# A nanobody against a YdhG-like protein, change by change

The starting design was a 112-residue nanobody set against a YdhG-like domain-containing protein from Actinotalea, with its three CDR loops and part of its framework facing the target. All structures and binding effects described here were computed, and none was measured.

Target sequence: MATRKPPAHRPEEVDAYLAALPVGQRDALDALRRQIRDVAPAATERVAYGVPSFHHDGPLVSYGAFRNHVSLVSQSPALIRRLADRLTGLDVSGSTIRFAPESPLPPEVVELVVRERLAENAARREARETGRTRGTAD

Starting nanobody: EVQLVESGGGLVQAGGSLRLSCVASGINIKDYNFAWYRQPPGNERDWVATIMDDMTRYADSVKGRFTVSRDNAKNTLYLQMNSLEPEDTATYYCWDMGTPIWGQGTLVTVSS

Modelled complex:
């Protein structure tokens, strides 16, 4: 079962989330947000699942501040496993890449993850349009 | 293939408690991030709670009453719902943030 309409673009919700963070986390996630926008300028954003989230042809990536770190959430553990050789040395768990605010992810890693997620979403949309939907929610 | 099966719903009096379960197959829940949503009758789905890494988040309407948790050994997520109110009446879904798959949901009805 899936929603029938794309999520609204609500960047003000993301602005409010970031504004409530301590400066170090805020600066790190502001930078990450800009990097994601640069790779996916047509993506919409809002707070979903309680964290800042981007959507393009479905969920794209999320990110947020946690007790001891910040995270980029790819929303695709399969993608993270597929990219393992490119993510050597990073703190990876499931679909999530964790990092300290003072040690931002390499920009090329952010670009790679976002581009691959865009490709996964485009492939899923194409399969859905040809009637080969696999029963996943949108 | 990932499947999520919600259970534990039912009829309960206002002020009561229920614990919902979401049993996952095809994945290890320790590697994934999850959310609980609910769809009140005739309305759209509303976010309820999220569990990711070592963090939980809650919608304002359920803070202090609901607790999300996981039991990795049973590959099961839980939503403990206390101090239930009639406005909590809804079909509850668990949702895998890594793969956009919805289960069939479990109906919770809170009577006054």
């Amino acid at each position: 079962m899936a929603t029938r309409k794309p999520p609204a673009h609500r960047p003000e919700e993301v602005d409010a989330y970031l504004a409530a963070l301590p400066v170090g986390q805020r600066d790190a996630l502001d930078a990450l947000r800009r990097q994601i926008r640069d790779v996916a300028p047509a993506a919409t954003e809002r707070v979903a699942y309680g964290v800042p989230s981007f959507h393009h042809d479905g969920p794209l990536v999320s990110y947020g501040a946690f007790r001891n770190h910040v995270s980029l959430v790819s929303q695709s553990p399969a993608l993270i496993r597929r990219l393992a050789d490119r993510l050597t040395g990073l703190d990876v768990s499931g679909s999530t890449i964790r990092f300290a605010p003072e040690s931002p992810l390499p920009p090329e890693v952010v670009e790679l993850v976002v581009r691959e997620r865009l490709a996964e979403n485009a492939a899923r949309r194409e399969a859905r349009e040809t009637g080969r939907t696999r029963g996943t929610a949108d | 293939e990932v499947q999520l099966v919600e259970s534990g719903g039912g009829l309960v009096q206002a002020g009561g408690s229920l614990r919902l379960s979401c049993v996952a197959s095809g994945i290890n829940i320790k590697d994934y991030n999850f959310a609980w949503y609910r769809q009140p009758p005739g309305n759209e789905r509303d976010w309820v709670a999220t569990i990711m890494d070592d963090m939980t988040r809650y919608a304002d309407s359920v803070k202090g009453r609901f607790t999300v948790s996981r039991d990795n050994a049973k590959n099961t997520l839980y939503l403990q719902m206390n101090s239930l109110e009639p406005e909590d009446t809804a079909t509850y879904y668990c949702w895998d943030m890594g793969t956009p798959i919805w289960g069939q949901g479990t109906l919770v009805t809170v009577s006054s």

Residues are numbered sequentially along each chain, not by an antibody scheme. The target's loop residue Tyr49 lay against the binder's framework Tyr37 and Trp47, CDR2 Thr50, and CDR3 Trp95 and Met97. In CDR2, Met52 and Met55 packed on target Phe66, and Asp53 formed a salt bridge with target Arg98. In CDR1, Tyr32 rested on target Pro77 and Asn33 hydrogen-bonded to target Thr96. The framework also reached the target's N-terminus.

Each mutant was made from the best design so far and compared with it. Changes always refer to the binder.

## Thr50Ile + Asp53Thr

In CDR2, Thr50 packed on target Tyr49 and hydrogen-bonded to its backbone, while Asp53 paired with target Arg98. For this mutant, the model expected binding to fall sharply.

No reliable pose emerged, and the starting design stayed. Isoleucine lacks threonine's hydroxyl and threonine lacks aspartate's charge, so either loss could have been responsible.

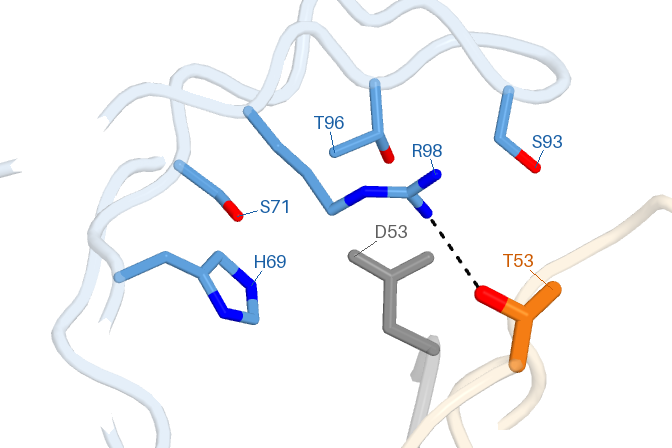
Asp53Thr near target His69, Ser93, Thr96 and Arg98, with the old side chain gray, the new one orange and target residues blue. The close-ups each come from a single predicted structure, whose polar contacts are dashed; the text counts only contacts that most of the models share.

## Gly98Asn

Gly98, in CDR3, only grazed target Gln75 and Pro77. With asparagine there, binding was predicted to stay about flat.

Asn98 packed on Gln75 and hydrogen-bonded to its backbone, and binder Trp95 picked up target Arg4. A new hydrogen bond may barely repay the cost of shedding water, which could explain the lack of gain. Glycine was kept.

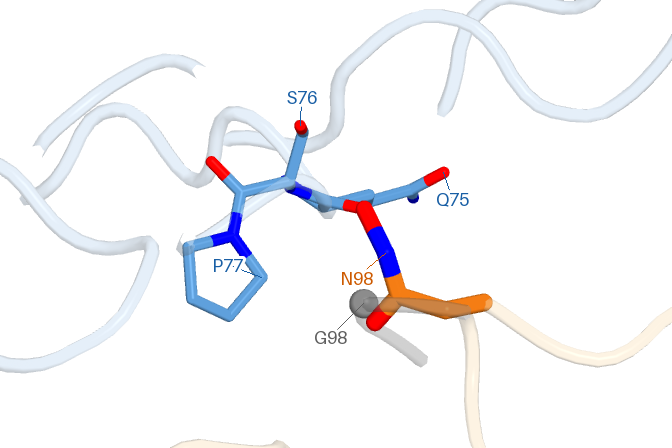
Gly98Asn beside target Gln75, Ser76 and Pro77.

## Asp31Gln + Thr99Val

Asp31 in CDR1 brushed target Pro77, Gly94 and Ser95, while Thr99 in CDR3 had no lasting contact. The pair left predicted affinity essentially as it was.

Gln31 skimmed target Ser93, Gly94 and Ser95, and Val99 skimmed Pro77. Elsewhere, binder Met52 lost target Val73 and binder Trp95 lost Tyr49. Both changed positions seemed peripheral in this pose, and neither change was kept.

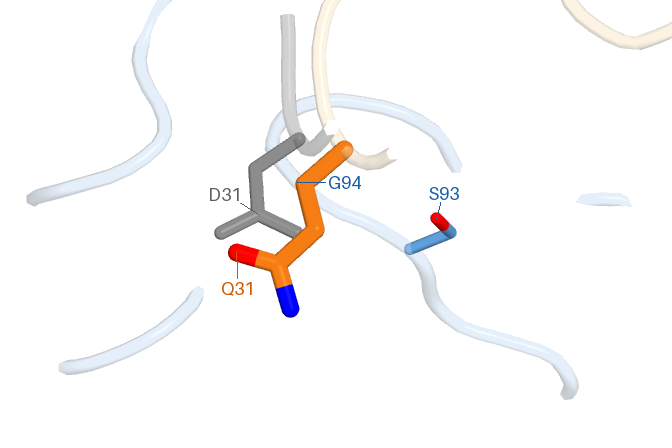
Asp31Gln beside target Ser93 and Gly94.

## Pro100Tyr

Pro100, in CDR3, made only glancing contact with target Pro59. With tyrosine in its place, modelled binding was enhanced.

Tyr100 packed on target Pro59 and Arg124 and hydrogen-bonded to the Pro59 backbone and to Arg117, Asn121 and Arg124. Binder Arg57 also settled onto target Gly50. A longer side chain with a polar tip probably suited this polar helical surface, which proline could not reach. This became the best design so far.

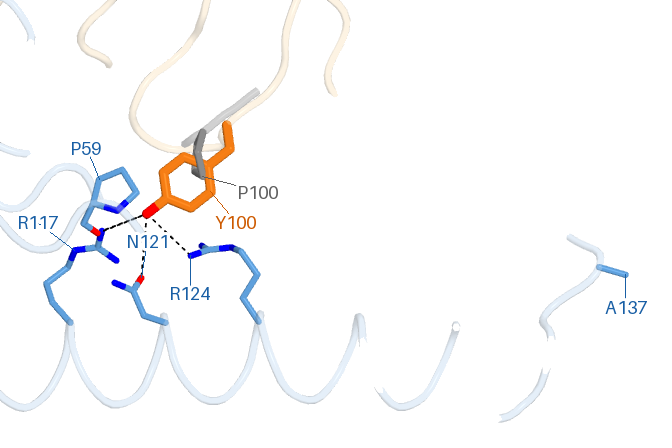
Pro100Tyr among target Pro59, Arg117, Asn121 and Arg124.

## Thr50Lys + Tyr100Ile

Thr50 held the backbone of target Tyr49, and Tyr100 spanned target Pro59, Arg117, Asn121 and Arg124. The model expected a steep fall in binding for this pair.

It found no dependable pose, and both changes were dropped. Lysine put a long, charged chain at a close backbone contact, while isoleucine offered no side-chain hydrogen bonds. Their effects could not be separated.

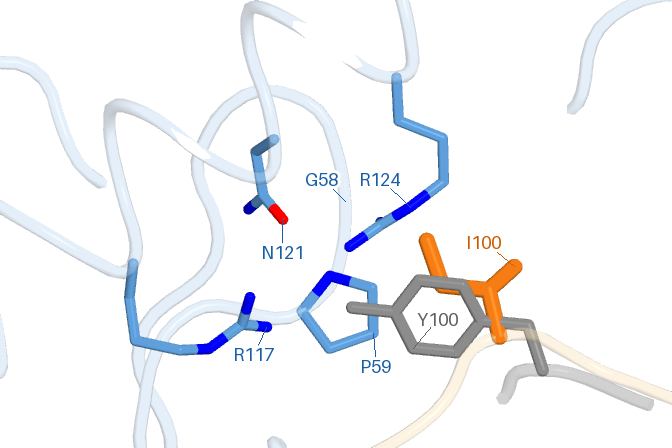
Tyr100Ile near target Pro59, Arg117, Asn121 and Arg124.

## Met97His

Met97, in CDR3, packed on target Tyr49. When it became histidine, predicted binding went down.

His97 kept Tyr49 and added packing and a hydrogen bond with target Gln75, while binder Tyr100 lost its hydrogen bonds to target Pro59, Arg117 and Asn121. A polar ring may have suited the surface beside Tyr49 less well than a nonpolar chain. Methionine stayed.

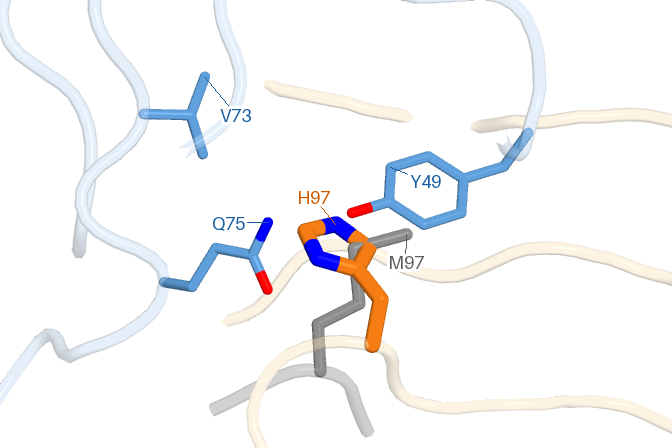
Met97His with target Tyr49, Val73 and Gln75.

## Asn33Tyr + Met55Ile

Asn33 in CDR1 now hydrogen-bonded to target Ser95, and Met55 in CDR2 packed on target Val51 and Phe66. Changing both greatly weakened predicted affinity.

The mutant had no trustworthy pose and was set aside. Tyrosine may have been too large for asparagine's site, or branched isoleucine unable to match methionine's reach.

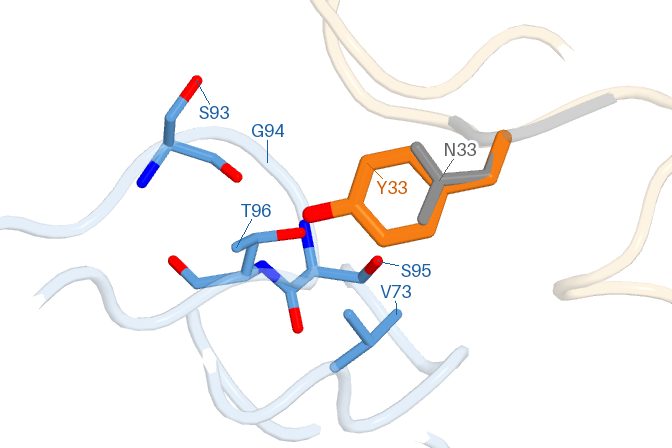
Asn33Tyr laid onto the earlier design's pose, near target Val73, Ser93, Gly94, Ser95 and Thr96.

## Met97Ile

Met97 in CDR3 still lay against target Tyr49. With isoleucine there, binding was predicted to be enhanced.

Ile97 packed on target Tyr49, Pro59 and Gln75, and binder Asn33 gained a hydrogen bond to Gln75. Tyr100 lost the same hydrogen bonds as with His97, so that loss alone could not explain histidine's result. More likely, a compact hydrophobic side chain filled this space best. The design carrying Tyr100 and Ile97 became the best so far.

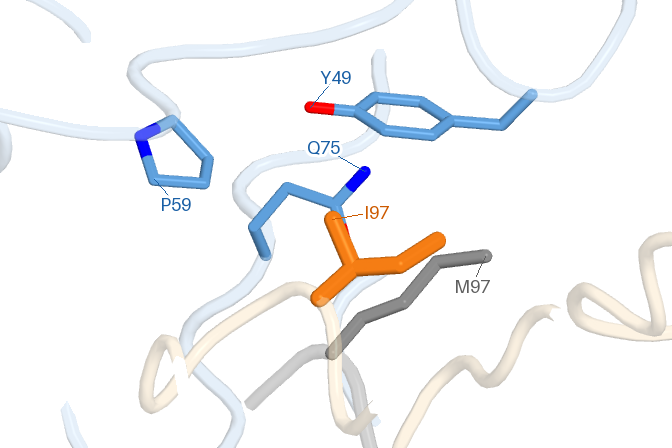
Met97Ile with target Tyr49, Pro59 and Gln75.

## Thr50Val + Thr99Met

Thr50 packed on target Tyr49 and bonded to its backbone, whereas Thr99 had no stable partner. For these changes, the model expected binding to fall.

Val50, nearly threonine's shape, kept the packing but lost the hydrogen bond, and Met99 found no steady contact. The missing hydroxyl was the likelier cause and fitted the Ile50 and Lys50 results, though position 50 was never changed alone. Both threonines stayed.

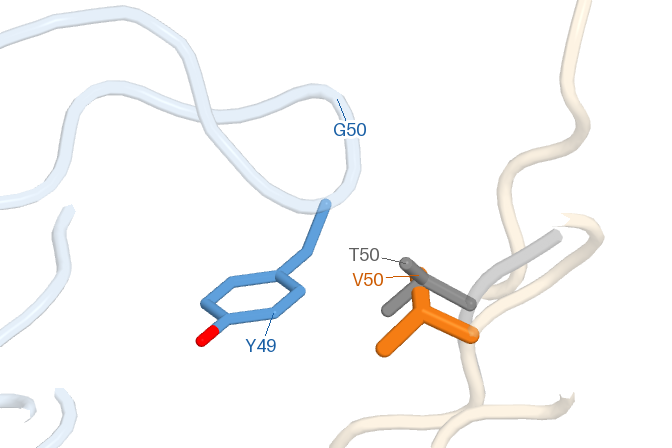
Thr50Val beside target Tyr49 and Gly50.

## Arg57Val

Arg57, in CDR2, packed on target Gly50 and hydrogen-bonded to its backbone. With valine substituted, computed binding stayed about level.

Val57 kept the packing without the hydrogen bond, and binder Met52 lost target Phe66. Arginine's charge and hydrogen bond apparently added little here, but valine offered no advantage and was not adopted.

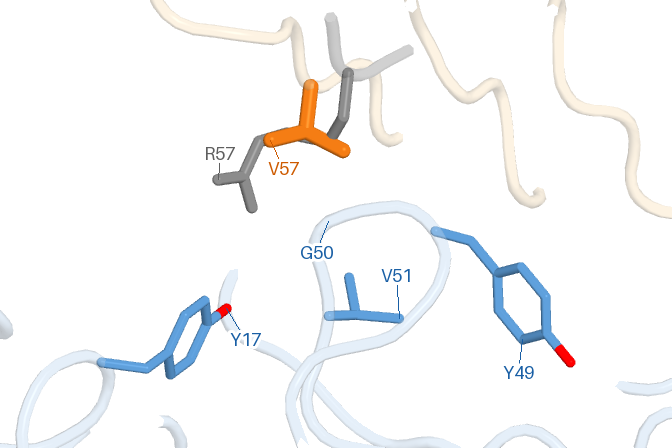
Arg57Val near target Tyr49, Gly50 and Val51.

## Tyr32Phe

Tyr32, in CDR1, packed on Pro77 in a target helix. Removing its hydroxyl weakened predicted affinity.

Phe32 still packed on Pro77, although binder Met55 lost target Val51. Tyrosine had shown no hydrogen bond to the target, so the contacts did not readily explain the drop. Tyrosine was retained.

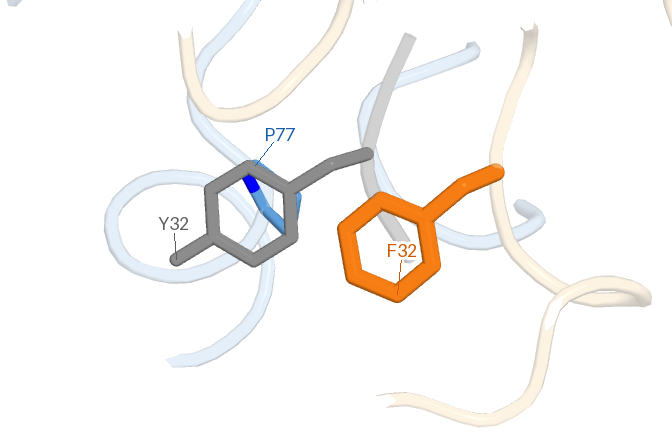
Tyr32Phe against target Pro77.

## Met55Glu

Met55, in CDR2, lay on target Val51 and Phe66. With glutamate there, modelled binding was reduced.

Glu55 kept Phe66 but lost Val51, while binder Arg57 came to pack on both. A carboxylate is costly to remove from water and was probably a poor match for this hydrophobic patch. Methionine remained.

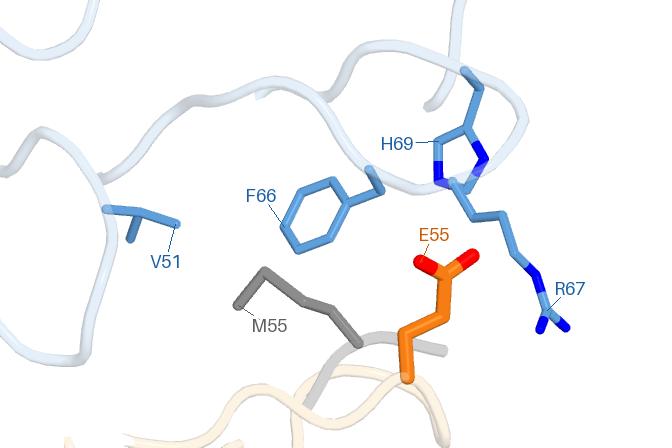
Met55Glu near target Val51, Phe66, Arg67 and His69.

## Tyr32Phe + Asp53Glu

Tyr32 rested on target Pro77. Asp53 by now packed on target Phe66 and Thr96, hydrogen-bonded to Ser93 and paired with Arg98. For the two changes together, the model expected binding to fall heavily.

Phe32 kept Pro77. Glu53 kept Thr96 and the salt bridge but lost Phe66 and Ser93, and binder Asn33 lost target Gln75. The drop exceeded that of Tyr32Phe alone, suggesting that position 53 needed aspartate's short reach as well as its charge. Neither change was kept.

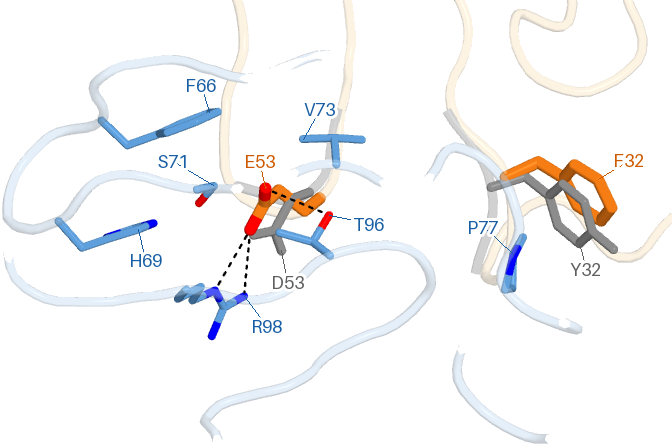
Asp53Glu and Tyr32Phe with target Phe66, Pro77, Thr96 and Arg98.

## Gly98His

Gly98 in CDR3 lightly brushed target Gln75 and Arg117. When it became histidine, predicted binding went down.

Like asparagine earlier, His98 packed on Gln75 and bonded to its backbone, and binder Tyr100 regained packing on target Arg124. However, binder Asn33 lost Gln75 and binder Met55 lost Val51. The larger ring may have gained its contacts at its neighbours' expense. Glycine stayed.

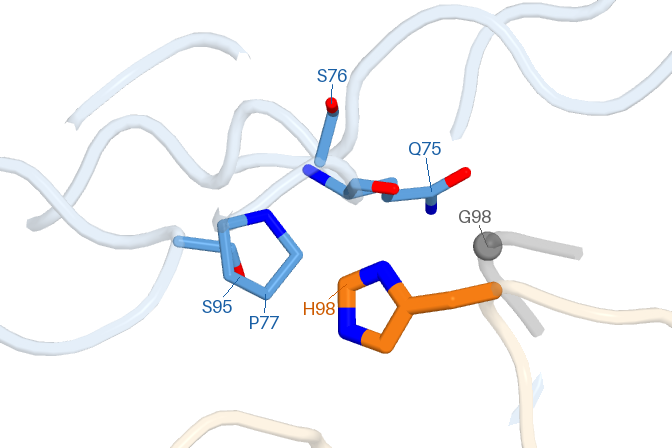
Gly98His near target Gln75, Ser76, Pro77 and Ser95.

## Asp31Asn + Tyr32Trp

Both CDR1 residues packed on target Pro77, and Asp31 now formed a salt bridge with target Arg81. The pair of changes severely weakened predicted affinity.

Asn31 lost the salt bridge and only grazed Pro77, and Trp32 had no consistent contact. In CDR2, Asp53 lost target Thr96 and Arg98, and Met55 lost Val51. The missing charge, the bulkier ring or both may have shifted the binder. The mutant was discarded.

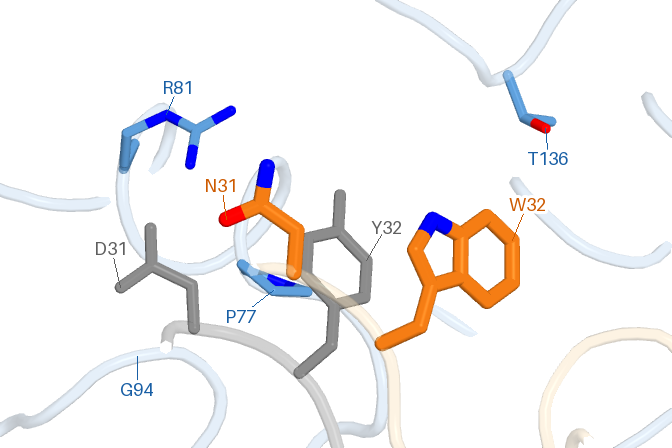
Asp31Asn and Tyr32Trp near target Pro77, Arg81 and Gly94.

## Asn33Gly

Asn33, in CDR1, hydrogen-bonded to target Gln75 and Ser95. With glycine there, computed binding was greatly reduced.

Gly33 held no steady contact, binder Asp53 lost target Thr96, and binder Met55 lost Val51. The amide probably tied two target loops to the binder and helped seat CDR2, and glycine may also have loosened CDR1. Asparagine was kept.

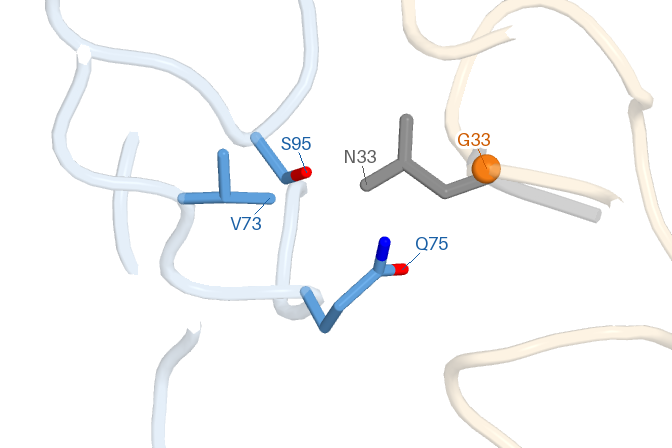
Asn33Gly near target Val73, Gln75 and Ser95.

## Asp54Ser

Asp54, in CDR2, packed on target Arg67 and hydrogen-bonded to His69. For serine, the model expected binding to fall.

Ser54 made only faint contact with target Phe66 and His69. It was probably too short to keep the hydrogen bond, and it gave up a negative charge beside an arginine. Aspartate stayed.

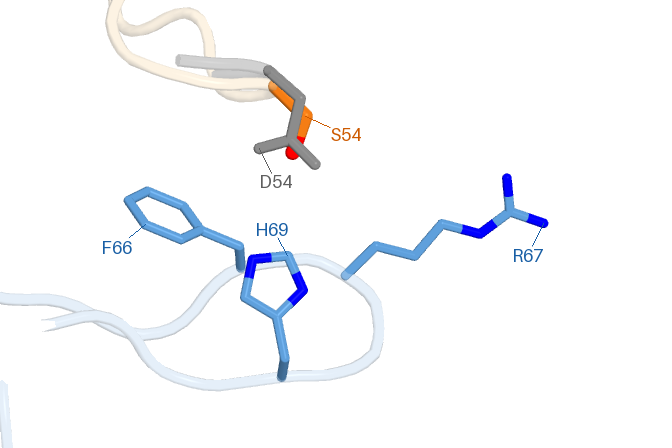
Asp54Ser beside target Phe66, Arg67 and His69.

## Asp31Glu + Tyr100Asp

Asp31 packed on target Pro77 and paired with Arg81, while Tyr100 at this stage packed only on target Pro59. With both changed, predicted binding went up.

Glu31 kept Pro77 and the salt bridge, adding packing on target Gly94 and a backbone-to-backbone hydrogen bond with Ser95. Asp100 still packed on Pro59. Glutamate's extra length may have let CDR1 settle while still reaching Arg81, and aspartate may have suited the nearby target Arg117 and Arg124, although it showed no salt bridge. Neither could be credited alone, and both were carried forward.

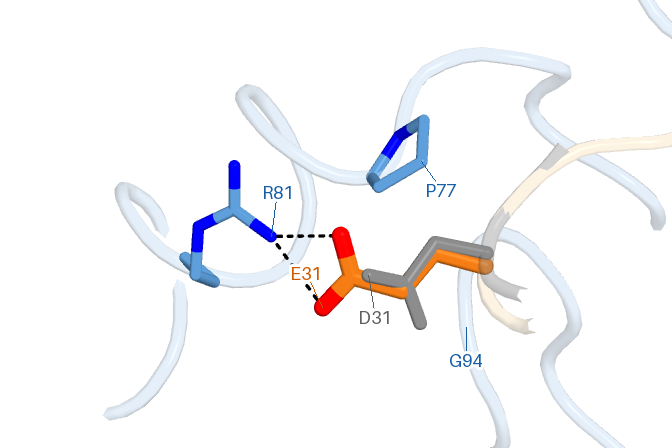
Asp31Glu with target Pro77, Arg81 and Gly94.

## The resulting design

The best design overall carried Asp31Glu + Met97Ile + Pro100Asp, the last by way of tyrosine. It was predicted to bind far better than the start, with a confidently modelled interface.

Final nanobody: EVQLVESGGGLVQAGGSLRLSCVASGINIKEYNFAWYRQPPGNERDWVATIMDDMTRYADSVKGRFTVSRDNAKNTLYLQMNSLEPEDTATYYCWDIGTDIWGQGTLVTVSS

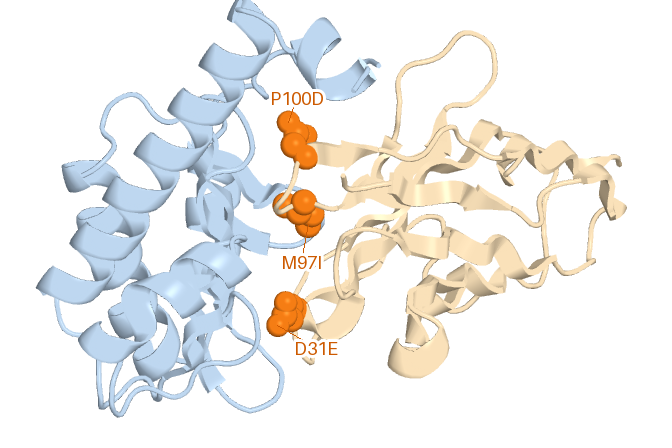
The whole final complex, with the target pale blue, the binder pale orange and side chains that differ from the start as orange spheres.

## What this target wants from a binder

The predictions favored hydrophobic cover for two target patches. Around target Tyr49, the binder used Trp47, Trp95 and a compact, branched Ile97 that also reached Pro59 and Gln75. Over target Val51 and Phe66, it used Met52 and Met55. Histidine at 97 and glutamate at 55 both lowered predicted binding.

Around these patches, the predictions favored closely fitted polar groups. The clearest was binder Asn33, bonding to target Gln75 and Ser95. Thr50 at the target's Tyr49 backbone also appeared important, though the evidence came from paired changes. Acidic residues suited the target's basic surroundings, with Glu31 facing Arg81, Asp53 facing Arg98, and Asp54 beside Arg67 and His69. Length seemed to matter too, since glutamate did not stand in for Asp53.

Against target Pro77, binder position 32 did best as tyrosine. Position 100 accepted tyrosine or aspartate beside target Pro59, and position 57 tolerated valine. The predictions argued against bulk at binder positions 32 and 98, against removing the polar groups at 33, 50, 53 and 54, and against assuming that an extra hydrogen bond makes a better design.